The target is a STAS-like domain-containing protein from Aeromonas.

Target sequence: MKKKIAISELIGRNAISMASGNKLYNEMKYLINEDIHLVIDFTGVEYYASPFFNSSFGLLLKDISIERLKSHVTIDAMNDTGRSLLNLVIDNAITFYKNKDTITKIISDHQE

Starting nanobody, numbered sequentially along its chain: EVQLVESGGGLVQAGGSLRLSCVASGIDIKFSNMAWYRQPPGNERDWVATISVFFENYADSVKGRFTVSRDNAKNTLYLQMNSLEPEDTATYYCWDKRNNIWGQGTLVTVSS

Structure prediction before any mutation:
Amino acid sequence: MKKKIAISELIGRNAISMASGNKLYNEMKYLINEDIHLVIDFTGVEYYASPFFNSSFGLLLKDISIERLKSHVTIDAMNDTGRSLLNLVIDNAITFYKNKDTITKIISDHQE
Amino acid sequence: EVQLVESGGGLVQAGGSLRLSCVASGIDIKFSNMAWYRQPPGNERDWVATISVFFENYADSVKGRFTVSRDNAKNTLYLQMNSLEPEDTATYYCWDKRNNIWGQGTLVTVSS
Repeated sequence: MKKKIAISELIGRNAISMASGNKLYNEMKYLINEDIHLVIDFTGVEYYASPFFNSSFGLLLKDISIERLKSHVTIDAMNDTGRSLLNLVIDNAITFYKNKDTITKIISDHQE
Repeated sequence: EVQLVESGGGLVQAGGSLRLSCVASGIDIKFSNMAWYRQPPGNERDWVATISVFFENYADSVKGRFTVSRDNAKNTLYLQMNSLEPEDTATYYCWDKRNNIWGQGTLVTVSS
């Protein structure tokens, strides 16, 4: 089952704030947990900033694997600025959670 | 250790095609932000293409002629270069953004 999220209808032209990112986060988390494929449409969005992506895609990767995110999300009409910011945010989130898991394993290995 | 090894460069006539390979070891490239850059003789290193979780992006000078891709089973990044022009003559490098690791480069020479 697929569902389209029109970002301009959800948050307007500006994908820049934490609050706007949290709105998208809540929609994505609910629908992905219901095993629904999302088409996230950025038509009409003109401005992008990292807080929007950190509080949406970045936050989602805390609880949903990158594999599941990739398999459930299609992104349409995002401009080059948005694409670059999203790539950075996802890479930082993957790196952050990889490092956290490594540190946890090291601590565990020293407990006997 | 993370290592990137490019191959597939060589001499080719204008209008021809080449496929470059970048074999990665020490990392899994499946969801990595990776890129191809090129350095023409006597010039600075220029961005060519990027591949990420959701997007492939290209420099304007190569759009429609070059395709970046990856084979996760072989842990290999590819650059398919079609309709080659003498201006494409350069040493081509792959780059892993997360670890800031470059390959050694592979020389592509396009003759008229």

All structures and binding effects described here are computed, not measured.

The first variant carries Phe31Arg, in the binder's CDR1, and is expected to bind more weakly than the starting design. Phe31 lies against Ile66, Glu67 and Lys70 on a target helix, whereas arginine keeps only the contact with Ile66. A flat ring probably covers the carbon-rich parts of these side chains better than a flexible, charged chain does. The starting design remains the template, the best design so far, on which each new variant is built.

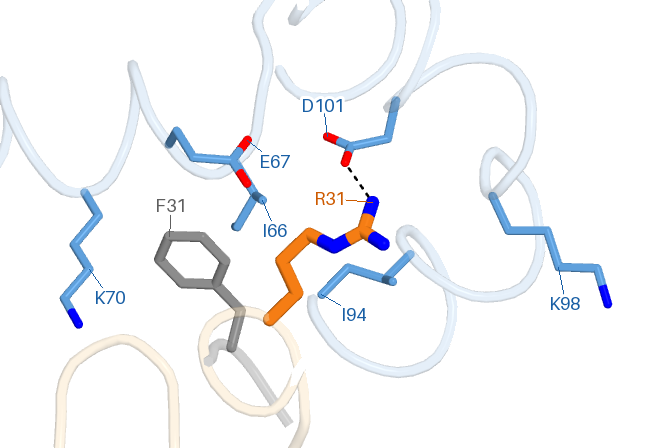
Phe31Arg beside target Ile66, Glu67 and Lys70, with the old side chain in gray, the new one in orange and the target's residues in blue. The close-ups each come from a single predicted structure, whose polar contacts are dashed; the description keeps to bonds found in a majority of the models.

For Phe55Ala, in CDR2, predicted binding moves sharply downward. The phenylalanine reaches the target's Ile75, Met78, Arg83 and Leu86, and alanine retains only Arg83. The neighboring binder residue Phe54 picks up Leu86, but this apparently does not make up for the hydrophobic contact lost with the ring.

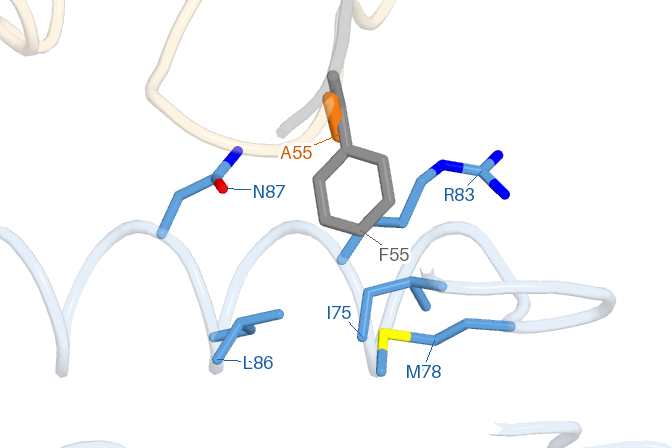
Phe55Ala with target Ile75, Met78, Arg83 and Leu86.

The binder with Phe54Ser and Phe55Ile together is a far weaker predicted binder than the template. It cannot be placed reliably on the target, so its contacts are unknown. In the template, Phe54 sits among the target's Leu69, Lys70, Val73, Ile75 and Ile90, a largely hydrophobic pocket between helices and strands. Removing both aromatic rings plausibly leaves CDR2 without an anchor, though the effects of the two edits cannot be separated here.

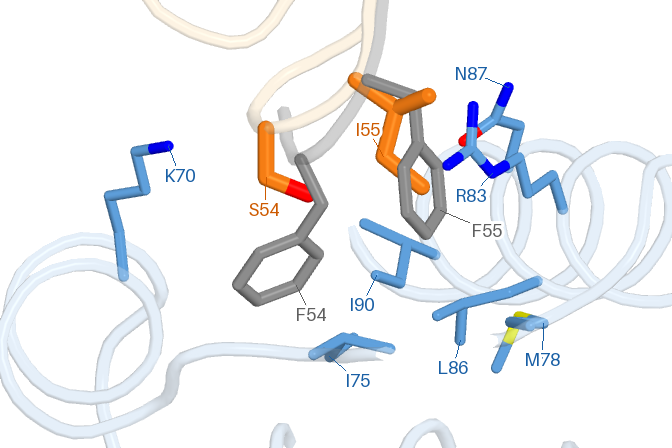
Phe54Ser and Phe55Ile, laid onto the template's pose, near target Lys70, Ile75, Arg83, Leu86 and Ile90.

Phe55Met is expected to weaken binding. Methionine keeps the target's Ile75, Arg83 and Leu86, and exchanges Met78 for Asn87. Elsewhere, the backbone of binder Glu56 gains a hydrogen bond to Arg83 and binder Asn33 meets Asp91, but binder Asp60 comes close to the like-charged target Asp80. The loss is smaller than with alanine, perhaps because methionine preserves much of the ring's hydrophobic contact.

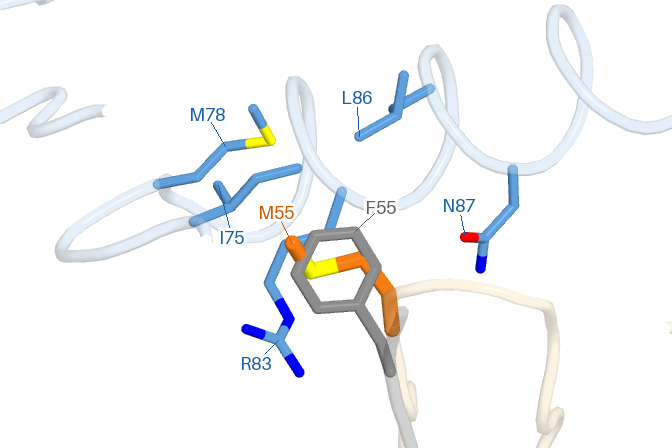
Phe55Met with target Ile75, Met78, Arg83, Leu86 and Asn87.

With Ser52Gly and Phe55Ala combined in CDR2, the predicted direction of binding is upward. Ser52 rests against the target's Asn87 and hydrogen-bonds to it, while glycine only grazes that residue. Ala55 again keeps Arg83, but its backbone now forms a hydrogen bond to Asn87. Binder Phe54 reaches Leu86, and binder Asn57 gains hydrogen bonds to Ser84 and the backbone of Asp80.

Since Phe55Ala alone is strongly unfavorable, its effect depends on position 52. A reasonable inference is that glycine lets the loop settle closer to the helix, where new polar contacts compensate for the missing ring. The double variant becomes the template.

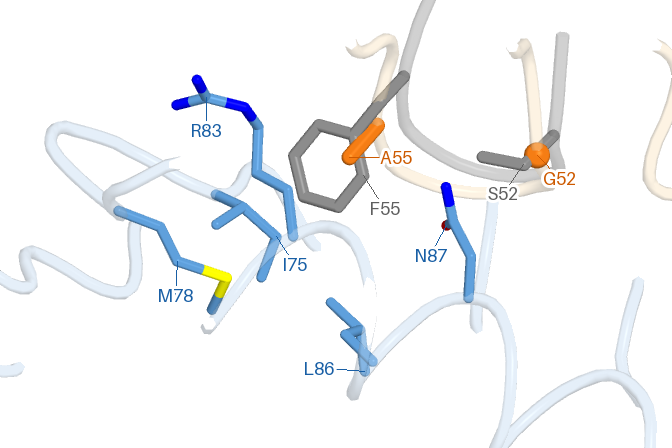
Ser52Gly and Phe55Ala with target Ile75, Met78, Arg83, Leu86 and Asn87.

Lys97Arg, in CDR3, gives a stronger predicted binder than the template. The lysine makes only marginal contact with the target's Leu88. Arginine lies against Leu88, forms a salt bridge with Asp91 and hydrogen-bonds to Asn92, probably because its longer reach and broad guanidinium group can serve several partners at once. Binder Arg98, already paired with Asp91, adds contact with Ile94, while Asn57 loses its bond to Ser84. Arg97 is carried forward.

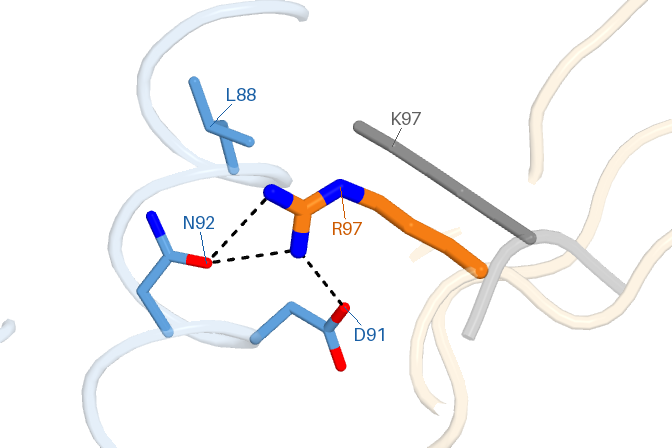
Lys97Arg with target Leu88, Asp91 and Asn92.

Gly52Ser, which restores the original residue, is expected to reduce binding. Serine presses against the target's Asn87 without recovering its former hydrogen bond, although binder Asn57 regains the bond to Ser84. This variant isolates the contribution of glycine: with alanine at 55, even a small side chain at 52 seems to get in the way. Gly52 stays.

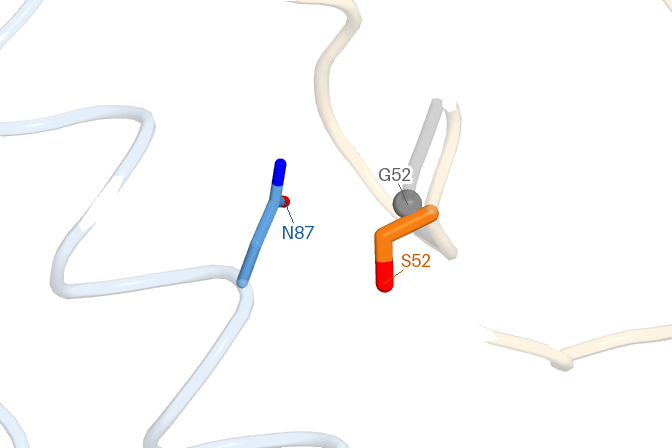
Gly52Ser beside target Asn87.

For Asn33Asp, in CDR1, the predicted change in binding is steeply downward. Both side chains touch the target's Asp91, and the variant even adds contacts, from binder Asn57 to Ser84 and from Arg97 to Asp91. The likely cause is charge. Aspartate has nearly the shape of asparagine, but it sets a carboxylate against another carboxylate, the very one on which both CDR3 arginines rely.

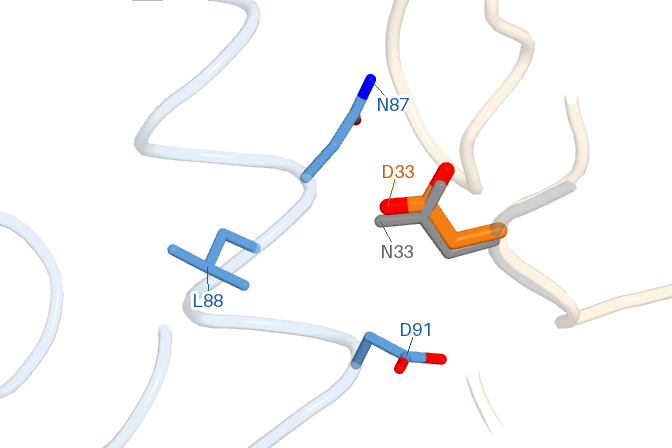
Asn33Asp with target Asn87, Leu88 and Asp91.

The binder with Phe54Ile falls below the template in predicted binding. Isoleucine keeps the target's Ile75, Leu86 and Ile90 and finds its Phe57, but gives up Leu69, Lys70 and Val73. The backbone hydrogen bond from binder Val53 to Lys70 is replaced by one from binder Lys30, and binder Arg70 ends up near the like-charged target Lys70. Hydrophobicity alone appears insufficient, since a short, branched side chain does not span the pocket as the ring does.

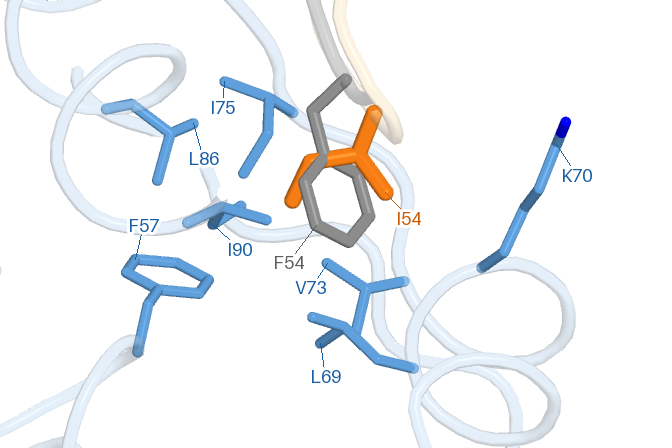
Phe54Ile with target Phe57, Leu69, Lys70, Val73, Ile75, Leu86 and Ile90.

Val53Ile, in CDR2, is expected to weaken binding. Both residues touch the target's Ile66, Lys70 and Ile90, and both make the backbone hydrogen bond to Lys70. The contacts do not explain the loss, although the extra carbon may crowd a site that valine already fills.

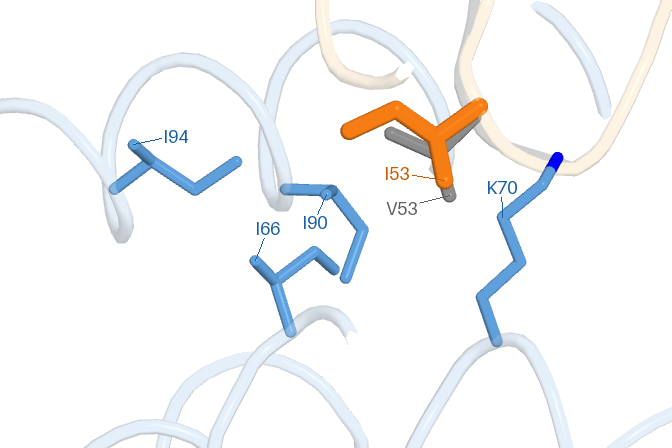
Val53Ile with target Ile66, Lys70 and Ile90.

With Gly52Tyr, predicted binding drops a long way. The variant yields no dependable model of the complex, so no new contacts can be described. Glycine sits just off the target's Asn87, and a large aromatic side chain there would plausibly prevent CDR2 from seating against the helix.

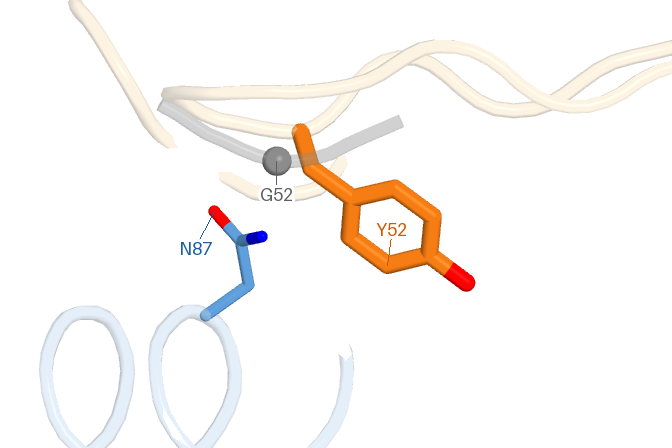
Gly52Tyr near target Asn87.

Asn33Leu makes a stronger predicted binder than the template. Where asparagine touches only the target's Asp91, leucine also lies against Asn87 and Leu88. It probably benefits from covering nonpolar surface along the helix, and, unlike aspartate, it brings no charge to oppose Asp91. The template now includes Leu33.

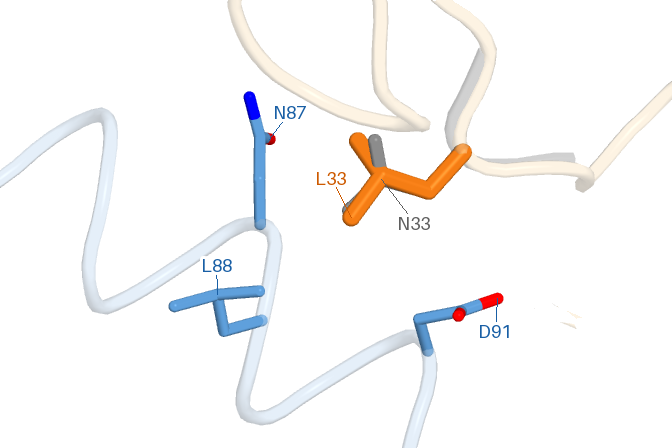
Asn33Leu with target Asn87, Leu88 and Asp91.

Asn57Thr, in CDR2, is expected to leave binding about as it is. Asparagine hydrogen-bonds to the target's Arg83 and to the backbone of Asp80, whereas threonine simply rests against Arg83. These bonds seem to be worth little overall, perhaps because polar groups at the edge of an interface can bond equally well to water. The template keeps Asn57.

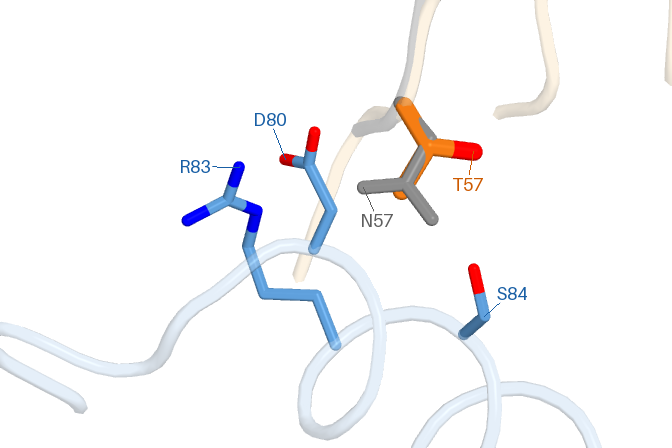
Asn57Thr with target Asp80, Arg83 and Ser84.

For Gly52Thr, the direction of predicted binding is strongly downward. Threonine makes both close contact and a hydrogen bond with the target's Asn87, which glycine scarcely reaches. However, the backbone of binder Ala55 loses its own bond to Asn87. The branched side chain appears to displace the loop, at a cost that its new hydrogen bond cannot repay.

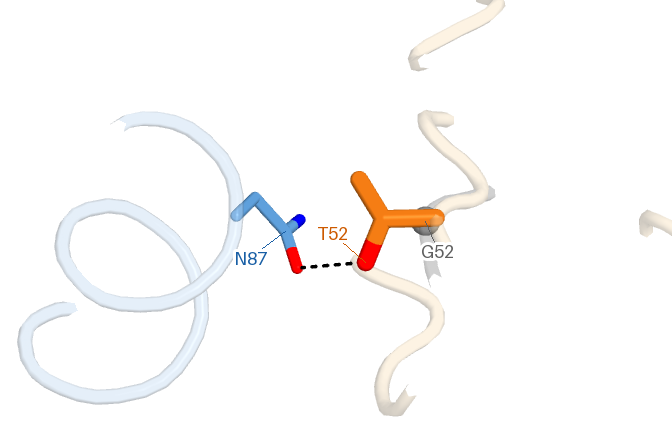
Gly52Thr beside target Asn87.

The binder with Phe54Tyr is a weaker predicted binder than the template. Tyrosine keeps all the pocket contacts of phenylalanine and adds hydrogen bonds to the backbone of the target's Leu69 and Val73. Meanwhile, binder Val53 no longer packs against Lys70, and binder Asn57 loses its bond to Arg83. Accommodating the hydroxyl may shift the loop, and stripping water from that group may offset what its bonds gain.

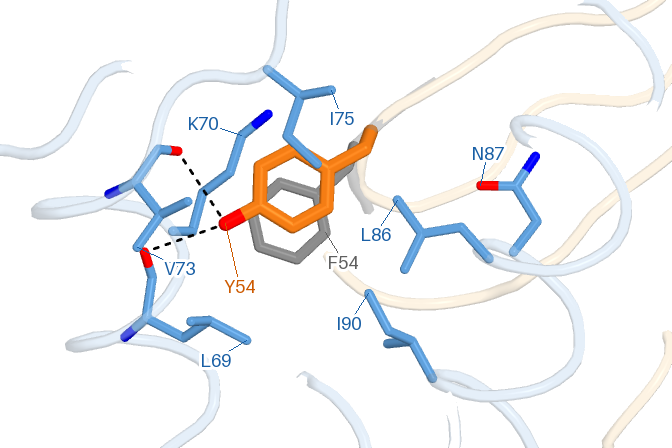
Phe54Tyr with target Leu69, Lys70, Val73, Ile75, Leu86 and Ile90.

Phe31Tyr and Asn57Thr together are expected to leave binding essentially unchanged. Tyr31 covers the target's Ile66, Glu67 and Lys70 just as phenylalanine does, and Thr57 again trades the asparagine's hydrogen bonds for simple contact with Arg83. Since Asn57Thr is about neutral alone, Phe31Tyr probably is too, which suggests that this site has room for a hydroxyl as long as the ring remains. Neither edit is carried forward.

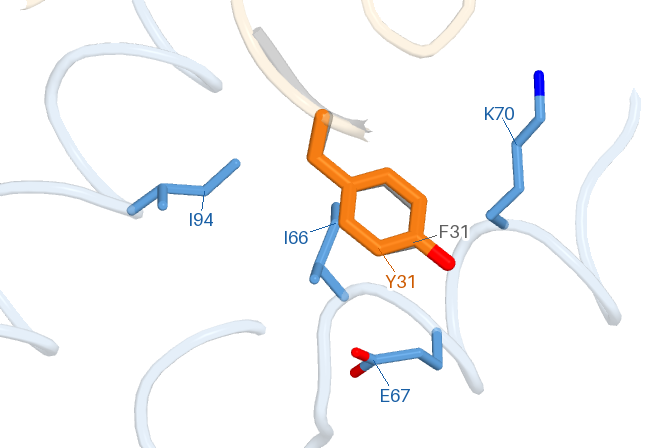
Phe31Tyr with target Ile66, Glu67 and Lys70.

With Phe54Asp, predicted binding falls sharply. Aspartate only brushes the target's Lys70, Leu86, Asn87 and Ile90, and loses Leu69, Val73 and Ile75 altogether. A short, charged side chain leaves the pocket unfilled and is presumably costly to remove from water, and it finds no salt bridge with Lys70 in return.

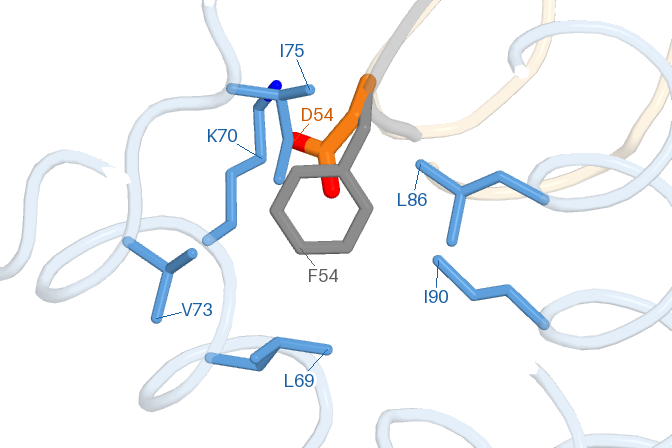
Phe54Asp with target Leu69, Lys70, Val73, Ile75, Leu86 and Ile90.

Phe54Ala gives a much weaker predicted binder than the template. Of the ring's partners on the target, alanine retains only Leu86. Its backbone gains a hydrogen bond to Asn87, while binder Val53 stops packing against Lys70. Because alanine carries no charge, this result suggests that emptying the pocket is enough to cause a large loss, and it fits the milder penalties for the bulkier isoleucine and tyrosine.

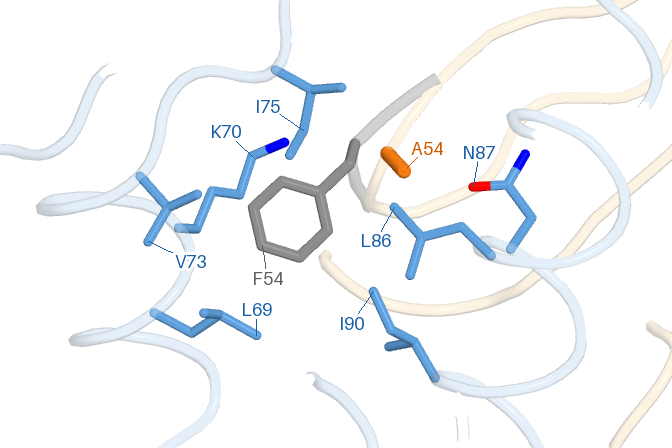
Phe54Ala with target Leu69, Lys70, Val73, Ile75, Leu86, Asn87 and Ile90.

Gly52Leu is expected to weaken binding greatly. Leucine reaches the target's Asn87, Ile90 and Asp91, well beyond the range of glycine, but its neighbors in the binder lose ground. Phe31 parts from Lys70, Val53 parts from Ile90, and Asn57 exchanges its hydrogen bond to Arg83 for simple contact with Arg83 and Ser84. The side chain seems to act as a wedge, making contacts of its own while loosening the fit around it.

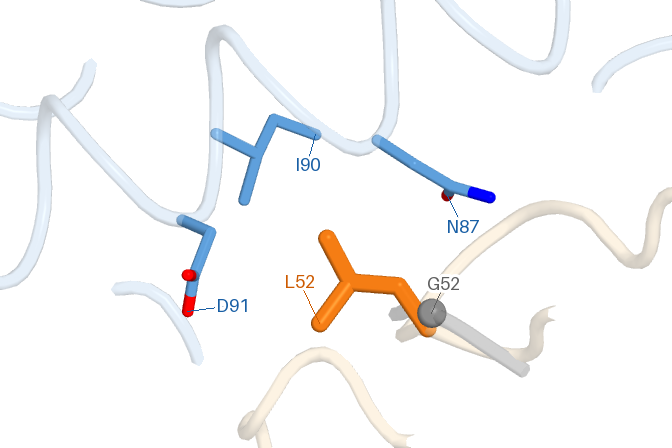
Gly52Leu with target Asn87, Ile90 and Asp91.

The best design overall is the template carrying Asn33Leu, Ser52Gly, Phe55Ala and Lys97Arg. Its interface is modelled with confidence, and it is predicted to bind far better than the starting nanobody.

Final sequence: EVQLVESGGGLVQAGGSLRLSCVASGIDIKFSLMAWYRQPPGNERDWVATIGVFAENYADSVKGRFTVSRDNAKNTLYLQMNSLEPEDTATYYCWDRRNNIWGQGTLVTVSS

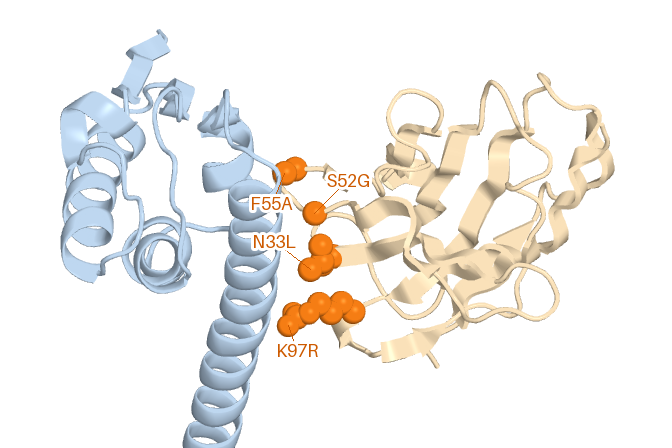
The whole final complex, with the target in pale blue, the binder in pale orange and the side chains that differ from the start as orange spheres.

The predictions favor a binder that fills the target's hydrophobic pocket and lies close along the helix bearing Asn87 and Asp91. Phenylalanine at binder position 54 is the preferred anchor among Leu69, Lys70, Val73, Ile75, Leu86 and Ile90. Beside it, valine at 53 and an aromatic ring at 31 cover the target's Ile66 and Lys70. Glycine at 52, paired with alanine at 55, appears to let the CDR2 backbone bond to Asn87. Around the target's Leu88 and Asp91, the favored residues are an uncharged, hydrophobic leucine at 33 and arginine at 97, whose salt bridge joins that of Arg98. Position 57 accepts either asparagine or threonine.

The predictions argue against a negative charge at 33, arginine at 31, isoleucine at 53, and small, charged or hydroxyl-bearing residues at 54. They also disfavor shrinking Phe55 while serine remains at 52, and, once Ala55 is in place, every side chain tried at 52. On this surface, an added contact or hydrogen bond seems to help only when the neighboring residues can keep their fit.